The surface that the binder covered was a mostly helical patch on a type-4 uracil-DNA glycosylase from Pseudomonadota, an enzyme that removes uracil from DNA. Nobody measured binding here: every structure and effect described came from a structure prediction model.

The target's sequence was: MENEVRACAKCALAATRTQTVFGVGDRSARWMFVGEAPGADEDRQGEPFVGRAGQLLNSMIFAIGLKREEVYIANVIKCRPPGNRDPQPEEVEQCEPYLIRQIELIRPRLIVALGRHAAHSLLKTELPLAKLRGGRHSYHDTPLIVTYHPAYLLRSPGEKRKVWEDLRLARSVLEAP

The 64-residue minibinder started as: RIKIGSILKDTIFFKGKLYNAIAEKISEYIVEVTLNGEVFETELLDEEETLRDSILATLFEELN

Backbone model:
């Protein structure tokens, strides 16, 4: 699978990326964190969430008592959109089957959707993030909780308390019988 | 379920630095967390939240 993603040319993003960003972490992880798309740092390094937002994600993972290497981290799409624009629906449609396959192989107990765009792509909804947070969702039979994207928290640190609330909910869902 | 006055002391490695953490429940829903001498307050979300959770929440919220 990873070699297939590395060579993928199914959408126009293949022409503008430096490399694909497959995912990283424990392939048997119970927690899976899903963002929308690689940024500039991720595109250069080939690993998701390695910039400033990625450092904050590491702090979120630590807050639930885990290390980055004990979870799995991925994005809905594997290629950086030019200029960090939002992914187009066509790009998501072509790329999302890779994410579904990763979930089937890893079999996480819980998915945490990071930010509005990831939540919209996974839940196929246009509801605002405020309406999605606090809910118990599902994505291909895996429980899913929505929270803010770490990049938003860099600009709005007062919202970190809400992320703590979401992570506590996620932990309770993961630990439910 | 944590009694007021309960204390947890821990040493936590976070973002390349060691923190001597002290968490004390000082009211029905407030925990005072001290990290290397600097004092913070955090609010318990529910009865299931532990003093360790309060330390972790404080590290996340204040030291990023």
């Amino acid at each position: 699978m990873e070699n297939e993603v590395r060579a993928c040319a199914k959408c126009a993003l293949a022409a503008t990326r430096t490399q694909t960003v497959f995912g990283v972490g424990d392939r048997s992880a119970r927690w899976m964190f899903v963002g929308e798309a690689p940024g500039a740092d991720e595109d250069r390094q080939g690993e998701p969430f390695v910039g400033r937002a990625g450092q904050l994600l590491n702090s979120m993972i630590f807050a639930i008592g885990l290390k980055r290497e004990e979870v799995y981290i991925a994005n809905v799409i594997k290629c950086r959109p030019p200029g960090n624009r939002d992914p187009q629906p066509e790009e998501v449609e072509q790329c999302e089957p890779y994410l579904i396959r990763q979930i089937e192989l890893i079999r996480p107990r819980l998915i945490v959707a990071l930010g509005r765009h990831a939540a919209h792509s996974l839940l196929k909804t246009e509801l605002p993030l405020a309406k999605l947070r606090g809910g118990r969702h599902s994505y291909h039979d895996t429980p899913l909780i929505v929270t803010y994207h770490p990049a938003y928290l860099l600009r709005s640190p007062g919202e970190k308390r809400k992320v703590w609330e979401d992570l506590r909910l996620a932990r309770s869902v993961l630990e439910a019988p | 379920r944590i009694k007021i006055g309960s204390i947890l002391k821990d040493t936590i490695f976070f973002k390349g630095k060691l923190y001597n953490a002290i968490a004390e429940k000082i009211s029905e829903y407030i925990v005072e967390v001290t990290l290397n001498g600097e004092v913070f307050e955090t609010e318990l979300l529910d009865e299931e939240e532990t003093l360790r959770d309060s330390i972790l929440a404080t590290l996340f919220e204040e030291l990023n």

In each round, a script made substitutions in the best design so far, called the baseline, and the variant was compared with it. Substituted residues always belong to the binder, and the residues they touch belong to the target.

Round 1 tried E49V in a binder loop. The starting design had no reliable placement on the target, so E49 had no known partners. Binding was evaluated for E49V, which was predicted to hurt it. The variant could not be placed reliably either, leaving no contacts to explain the result, and the starting design remained the baseline.

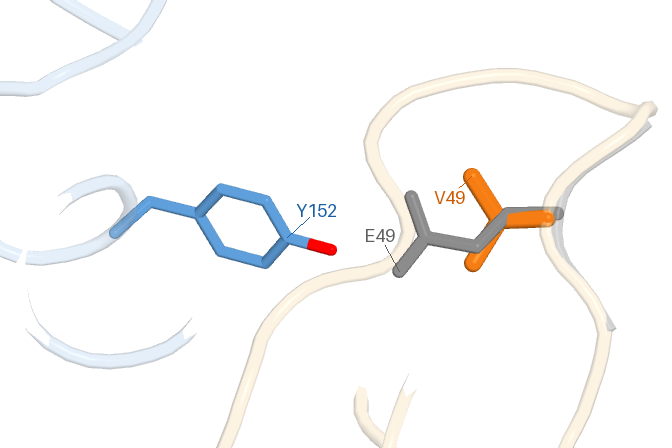
E49V near target Y152, with the old binder laid onto the new pose, the old side chain in gray, the new one in orange and target residues in blue. Throughout, dashed lines are the polar contacts of just the one model drawn; some don't hold up in repeat predictions, and the text doesn't count them.

Round 2 made T42H on the fourth strand, where threonine likewise had no assignable contacts. On a quick pass, T42H seemed to help predicted binding greatly. The binder now settled into a definite position, with H42 against W164. A flat imidazole ring plausibly suits the broad indole of tryptophan better than a short, branched threonine does. This became the baseline.

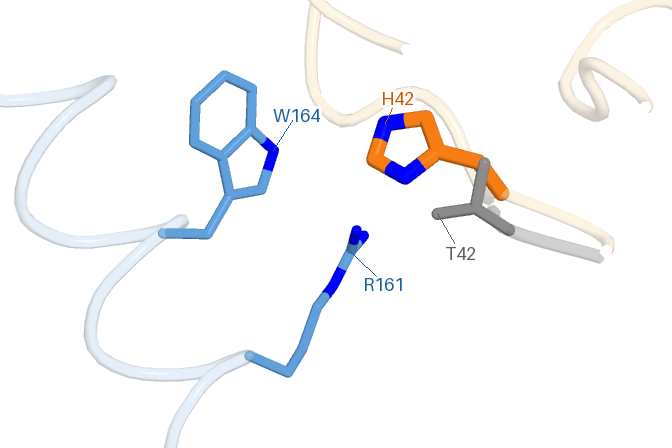
T42H with target R161 and W164.

Round 3 combined L44W+L45R in the following loop. L44 only grazed R161, while L45 lay against R161, W164, E165 and R168. Modelled binding after the pair was sharply reduced, and the binder lost its definite position. Arginine may have been unwelcome between two target arginines, though the added bulk at 44 could also have been responsible. Neither substitution was kept.

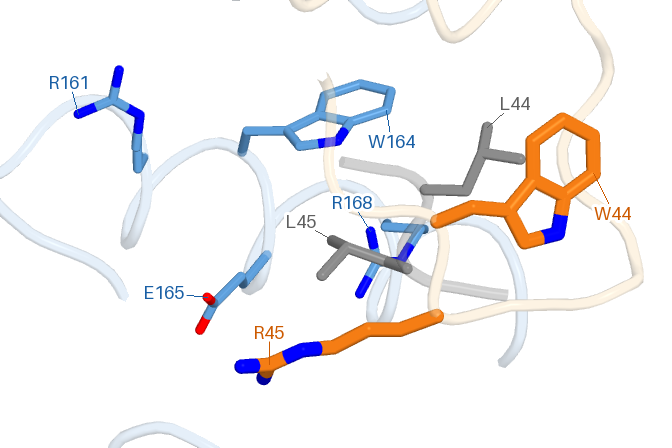
L44W+L45R with target R161, W164, E165 and R168.

Round 4 tested E48L, at a loop residue that just brushed R168. Evaluation predicted that it hurt binding badly. No dependable pose remained, and the variant was dropped. So light a contact hardly explains the loss, although the glutamate's negative charge may have been useful near this arginine-rich surface.

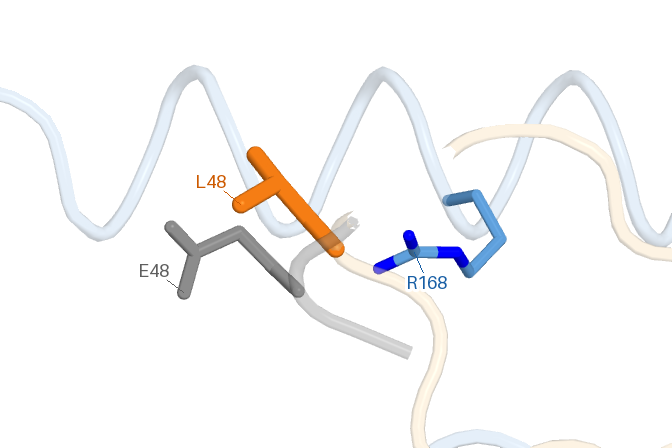
E48L with target R168.

Round 5 moved to the binder's helix with L59M+E61M. L59 had skimmed F62, and E61 rested on K160 and R161, forming a salt bridge with the latter. At a quick look, the pair seemed to help predicted binding. M59 now lay properly against F62, and M61 reached W164 as well as K160 and R161. Flexible, nonpolar methionines probably fitted the aromatic rings and the hydrocarbon stems of the basic residues. Both were carried forward, despite the loss of the salt bridge, of H42's contact with W164, and of a backbone hydrogen bond between binder L63 and K160.

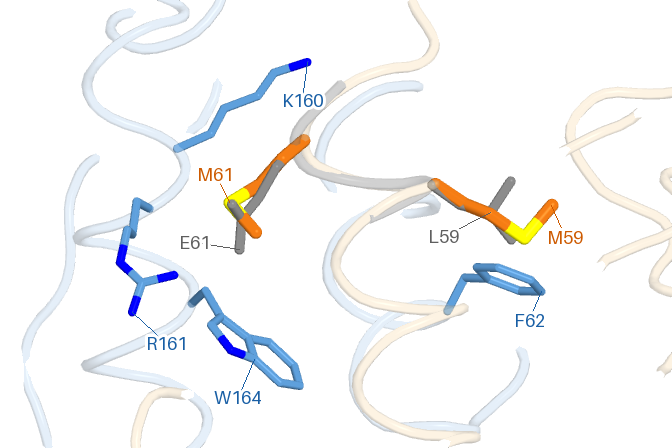
L59M+E61M with target F62, K160, R161 and W164.

Round 6 paired E43R+L45W. E43, on the fourth strand, made a backbone hydrogen bond with R161, and L45 now touched W164, E165 and R168. Computed binding after the change was tentatively improved. R43 kept the hydrogen bond, and W45 had the same partners as leucine, perhaps covering them more fully. Binder H42 and F60 gained contact with W164, while D53 left it and F60 left V163. The credit could not be divided between the substitutions, and both entered the baseline.

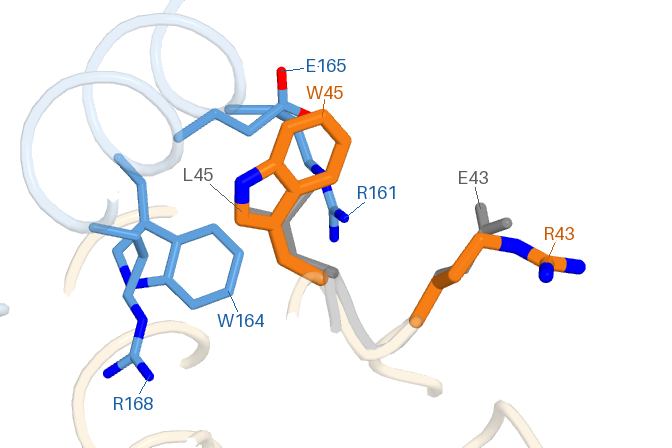
E43R+L45W with target R161, W164, E165 and R168.

Round 7 introduced F14Y+W45K. F14, on the first strand, sat against target S59 and F62, and W45 spanned W164, E165 and R168. When binding was evaluated, the pair was predicted to do considerable harm. Y14 retained only F62, and K45 only E165, with which it formed a salt bridge. Binder K15 gained a hydrogen bond to target S59, but R43 lost its bond to R161 and M59 left F62. The new polar contacts apparently could not replace the lost packing, and the baseline stood.

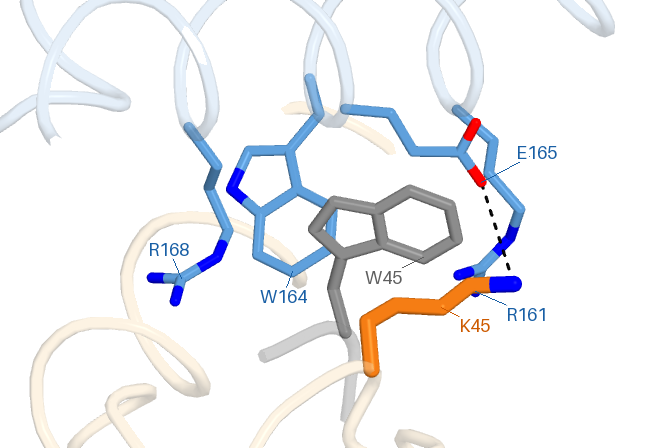
W45K with target R161, W164, E165 and R168.

Round 8 tried W45Y+M61L, replacing the tryptophan that covered W164, E165 and R168 and the methionine that touched K160, R161 and W164. A quick pass suggested much weaker predicted binding. L61 kept methionine's partners, but Y45 reached only R168. Binder H42 and E49 also came off W164, and R43 lost its hydrogen bond. An aromatic ring at 45 was evidently no guarantee of coverage, although the branched leucine may have contributed too. The pair was discarded.

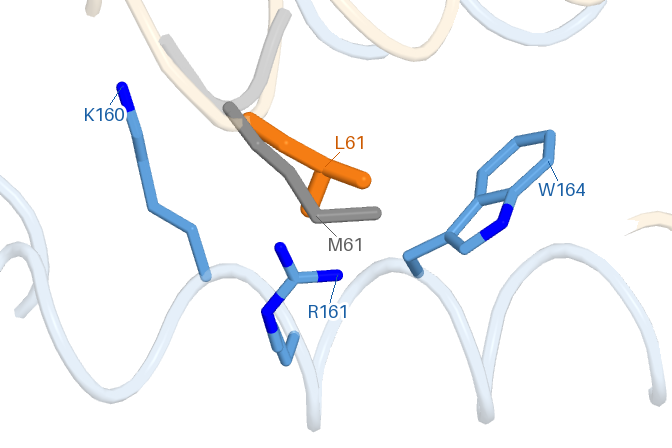
M61L with target K160, R161 and W164.

Round 9 made H42V+L56V. H42 lay on W164, and the binder's L56, in its helix, lay on F62 and A63. Modelled binding afterwards was greatly reduced. V56 held the same partners, whereas V42 made no lasting contact. Binder W45 and E49 lost W164, and R43's hydrogen bond went too. Valine, like the original threonine, may have been too short at 42, but the shortening at 56 could not be excluded. The baseline was unchanged.

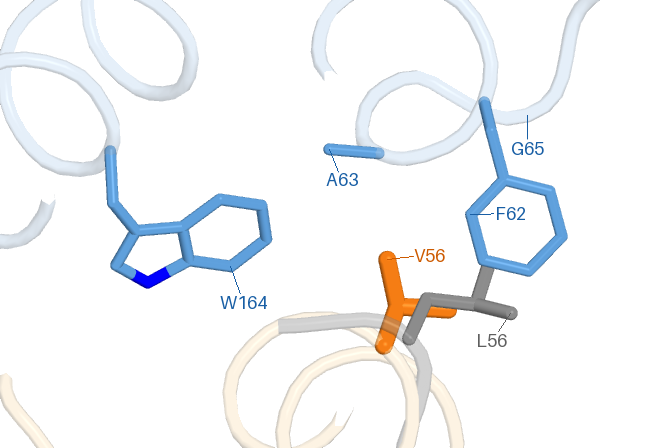
L56V with target F62, A63, G65 and W164.

Round 10 restored two starting residues with W45L+M61E, at positions that both touched W164, with W45 also on E165 and R168 and M61 on K160 and R161. Binding was evaluated and predicted to suffer. L45 kept tryptophan's partners and added R161. E61 regained its salt bridge with R161 but missed W164, as did binder H42 and F60. Together with rounds 5 and 6, this suggested that enclosing W164 was worth more than that salt bridge. W45 and M61 stayed.

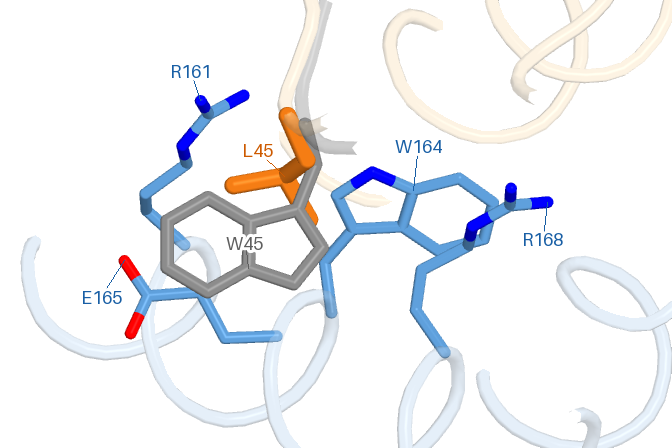
W45L with target R161, W164, E165 and R168.

Round 11 tested F13E+Y29D. F13, on the first strand, only brushed F62, and Y29, in a loop, had no persistent target contact. On a quick pass, the pair seemed to help predicted binding. E13 still only brushed F62, and D29 remained unengaged, so the contacts did not explain the gain. Extra negative charge might have complemented the basic patch from a distance. Both substitutions joined the baseline.

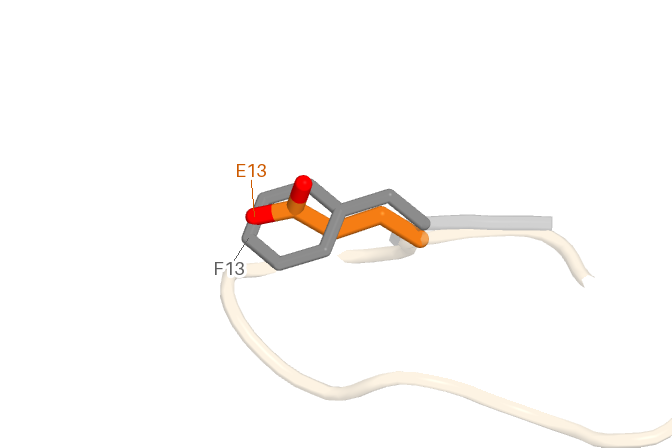
F13E, with no target residue close enough to be drawn.

Round 12 combined H42Q+M61W. H42 rested on W164, and M61 on K160, R161 and W164. Computed binding after these substitutions fell steeply, and the binder could no longer be placed with confidence. Glutamine lacks histidine's ring, and a rigid tryptophan may not have fitted where methionine could bend. Either could have been the cause, and neither was retained.

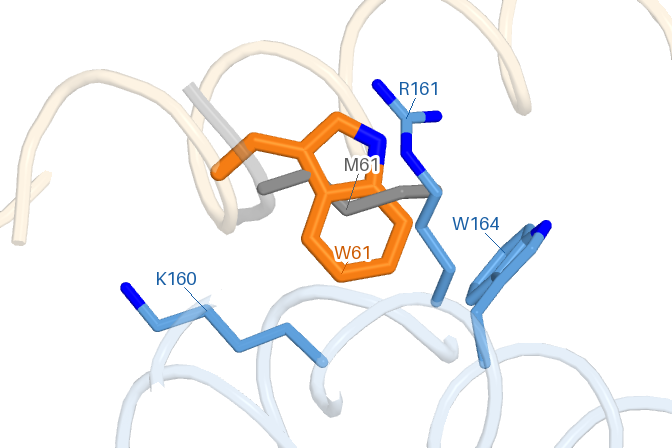
H42Q+M61W, shown at position 61 with target K160, R161 and W164.

Round 13 made L63H near the binder's C terminus, where leucine had only a glancing contact with K160. The evaluation predicted that this hurt binding. H63 made a backbone hydrogen bond with K160, so the contacts offered no reason for the decline. An added hydrogen bond need not mean a better design, and L63 stayed.

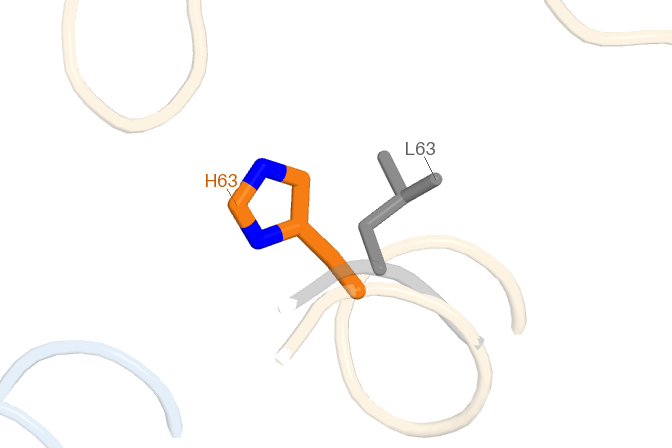
L63H, with no target residue near enough to be shown.

Round 14 paired E49F+F60R. E49 lay against W164 and R168. Binder F60 sat among target S59, M60, A63, K160 and W164, and made a backbone hydrogen bond with K160. A quick look indicated severe harm to predicted binding, with no trustworthy pose remaining. Putting a charge into that largely nonpolar hollow beside a lysine was probably costly, though the change at 49 may have added to the damage. The baseline held.

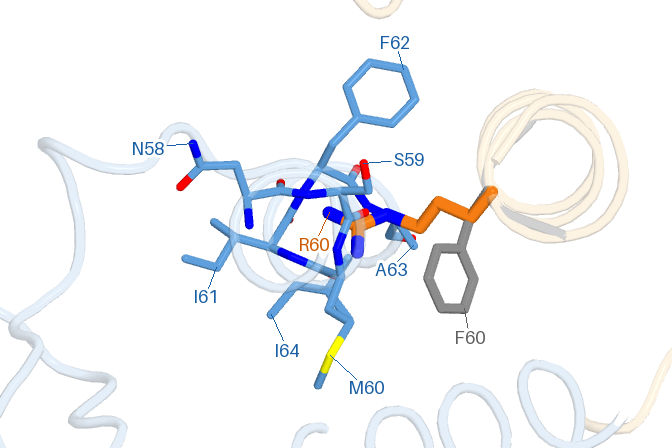
F60R, laid onto the earlier design's pose, with target residues N58 through I64.

Round 15 tried E49D+D53N. E49 touched W164 and R168, while D53, in the helix, formed salt bridges with R168 and R171. Modelled binding after the pair was much reduced. D49 now paired with R171, and the neutral N53 merely skimmed A63 and G65. R43 lost its hydrogen bond, M59 left F62, and F60 left W164. Shortening one acid and neutralizing the other seemed to have shifted the whole interface, and the variant was set aside.

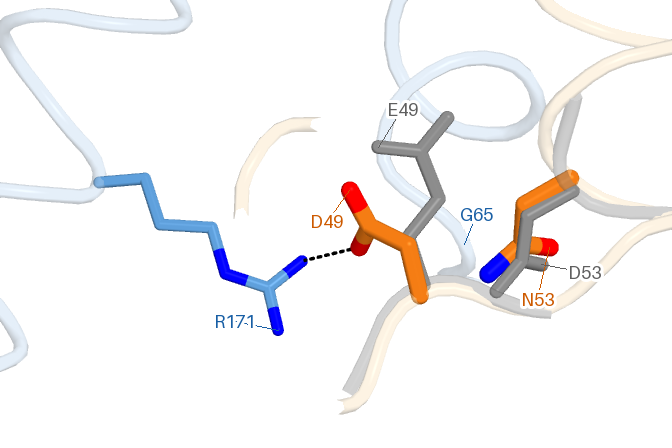
E49D+D53N with target G65 and R171, the old binder laid onto the new pose.

Round 16 tested F60L alone, at the residue that bridged target S59, M60 and A63 to K160 and W164. Binding was evaluated, and the prediction was a large loss. L60 kept the first group and the backbone hydrogen bond but no longer packed against K160 or W164. Binder H42 and W45 also left W164, and M59 left F62, despite new W164 contacts from E49 and D53. Leucine is nonpolar too, so phenylalanine's size and flat shape probably mattered. F60 stayed.

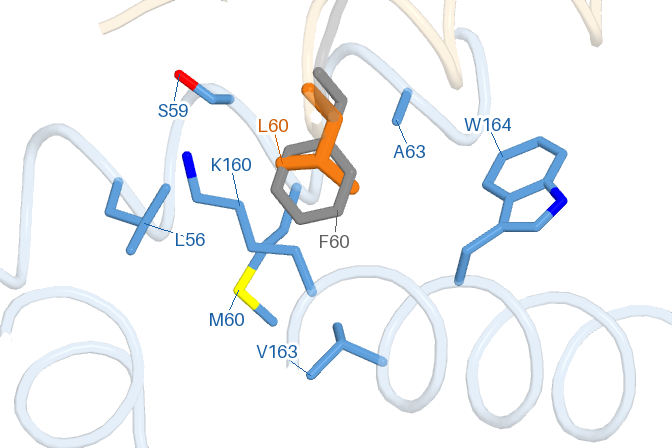
F60L with target L56, S59, M60, A63, K160, V163 and W164.

Round 17 made E49P+L56E, replacing the glutamate against W164 and R168 and the binder leucine against F62 and A63. On a quick pass, predicted binding seemed far worse, and the binder had no settled position. Proline may have distorted the loop, or glutamate may have been a poor match for two nonpolar partners. Neither was adopted.

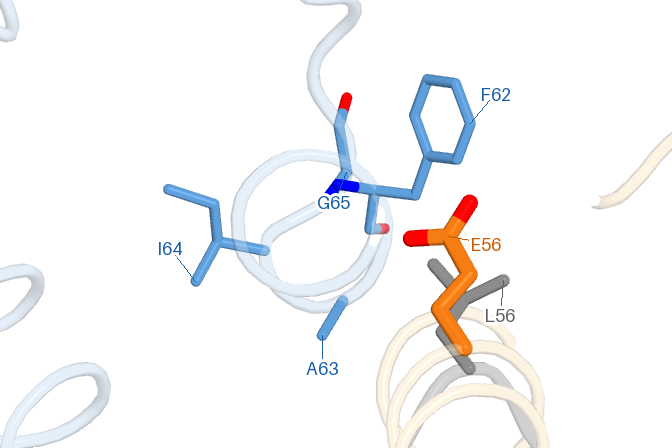
L56E with target F62, A63, I64 and G65.

The best design overall was therefore the baseline from round 11, carrying F13E+Y29D+T42H+E43R+L45W+L59M+E61M. Its interface was modelled with confidence, and it was predicted to bind far better than the start.

Its sequence was: RIKIGSILKDTIEFKGKLYNAIAEKISEDIVEVTLNGEVFEHRLWDEEETLRDSILATMFMELN

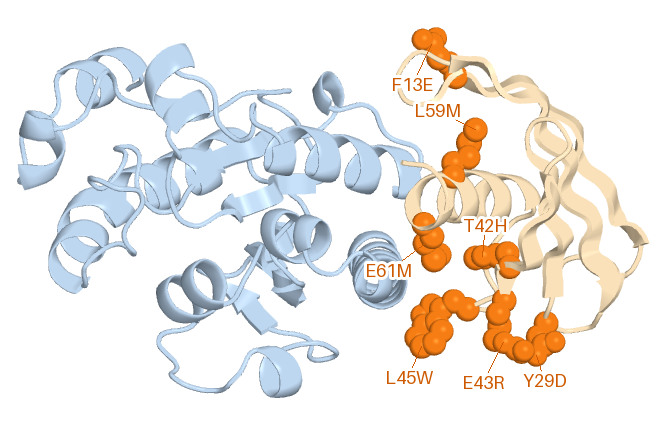
The final complex, with the target in pale blue, the binder in pale orange and side chains that differ from the start as orange spheres.

The predictions favored a binder that surrounded target W164, here with H42, W45, E49, A57, F60 and M61. The clearest single-substitution evidence supported histidine at 42, phenylalanine at 60 and glutamate at 48. Paired substitutions pointed to a broad, nonpolar side chain at 45 and a flexible methionine at 61. Target F62 was covered by the nonpolar binder residues I12, F14, L56 and M59. Target R168 and R171 were met by acids, with binder D46 pairing with R168 and D53 with both, while binder R43 held R161 through a backbone hydrogen bond.

The predictions disfavored a smaller side chain at 60 and, less certainly because the changes came in pairs, basic residues or tyrosine at 45, charge at 56 or 60, tryptophan at 61 and a neutral residue at 53. Every variant that replaced E49 also fared worse. Above all, they argued against giving up packing around W164 in exchange for a new salt bridge or hydrogen bond.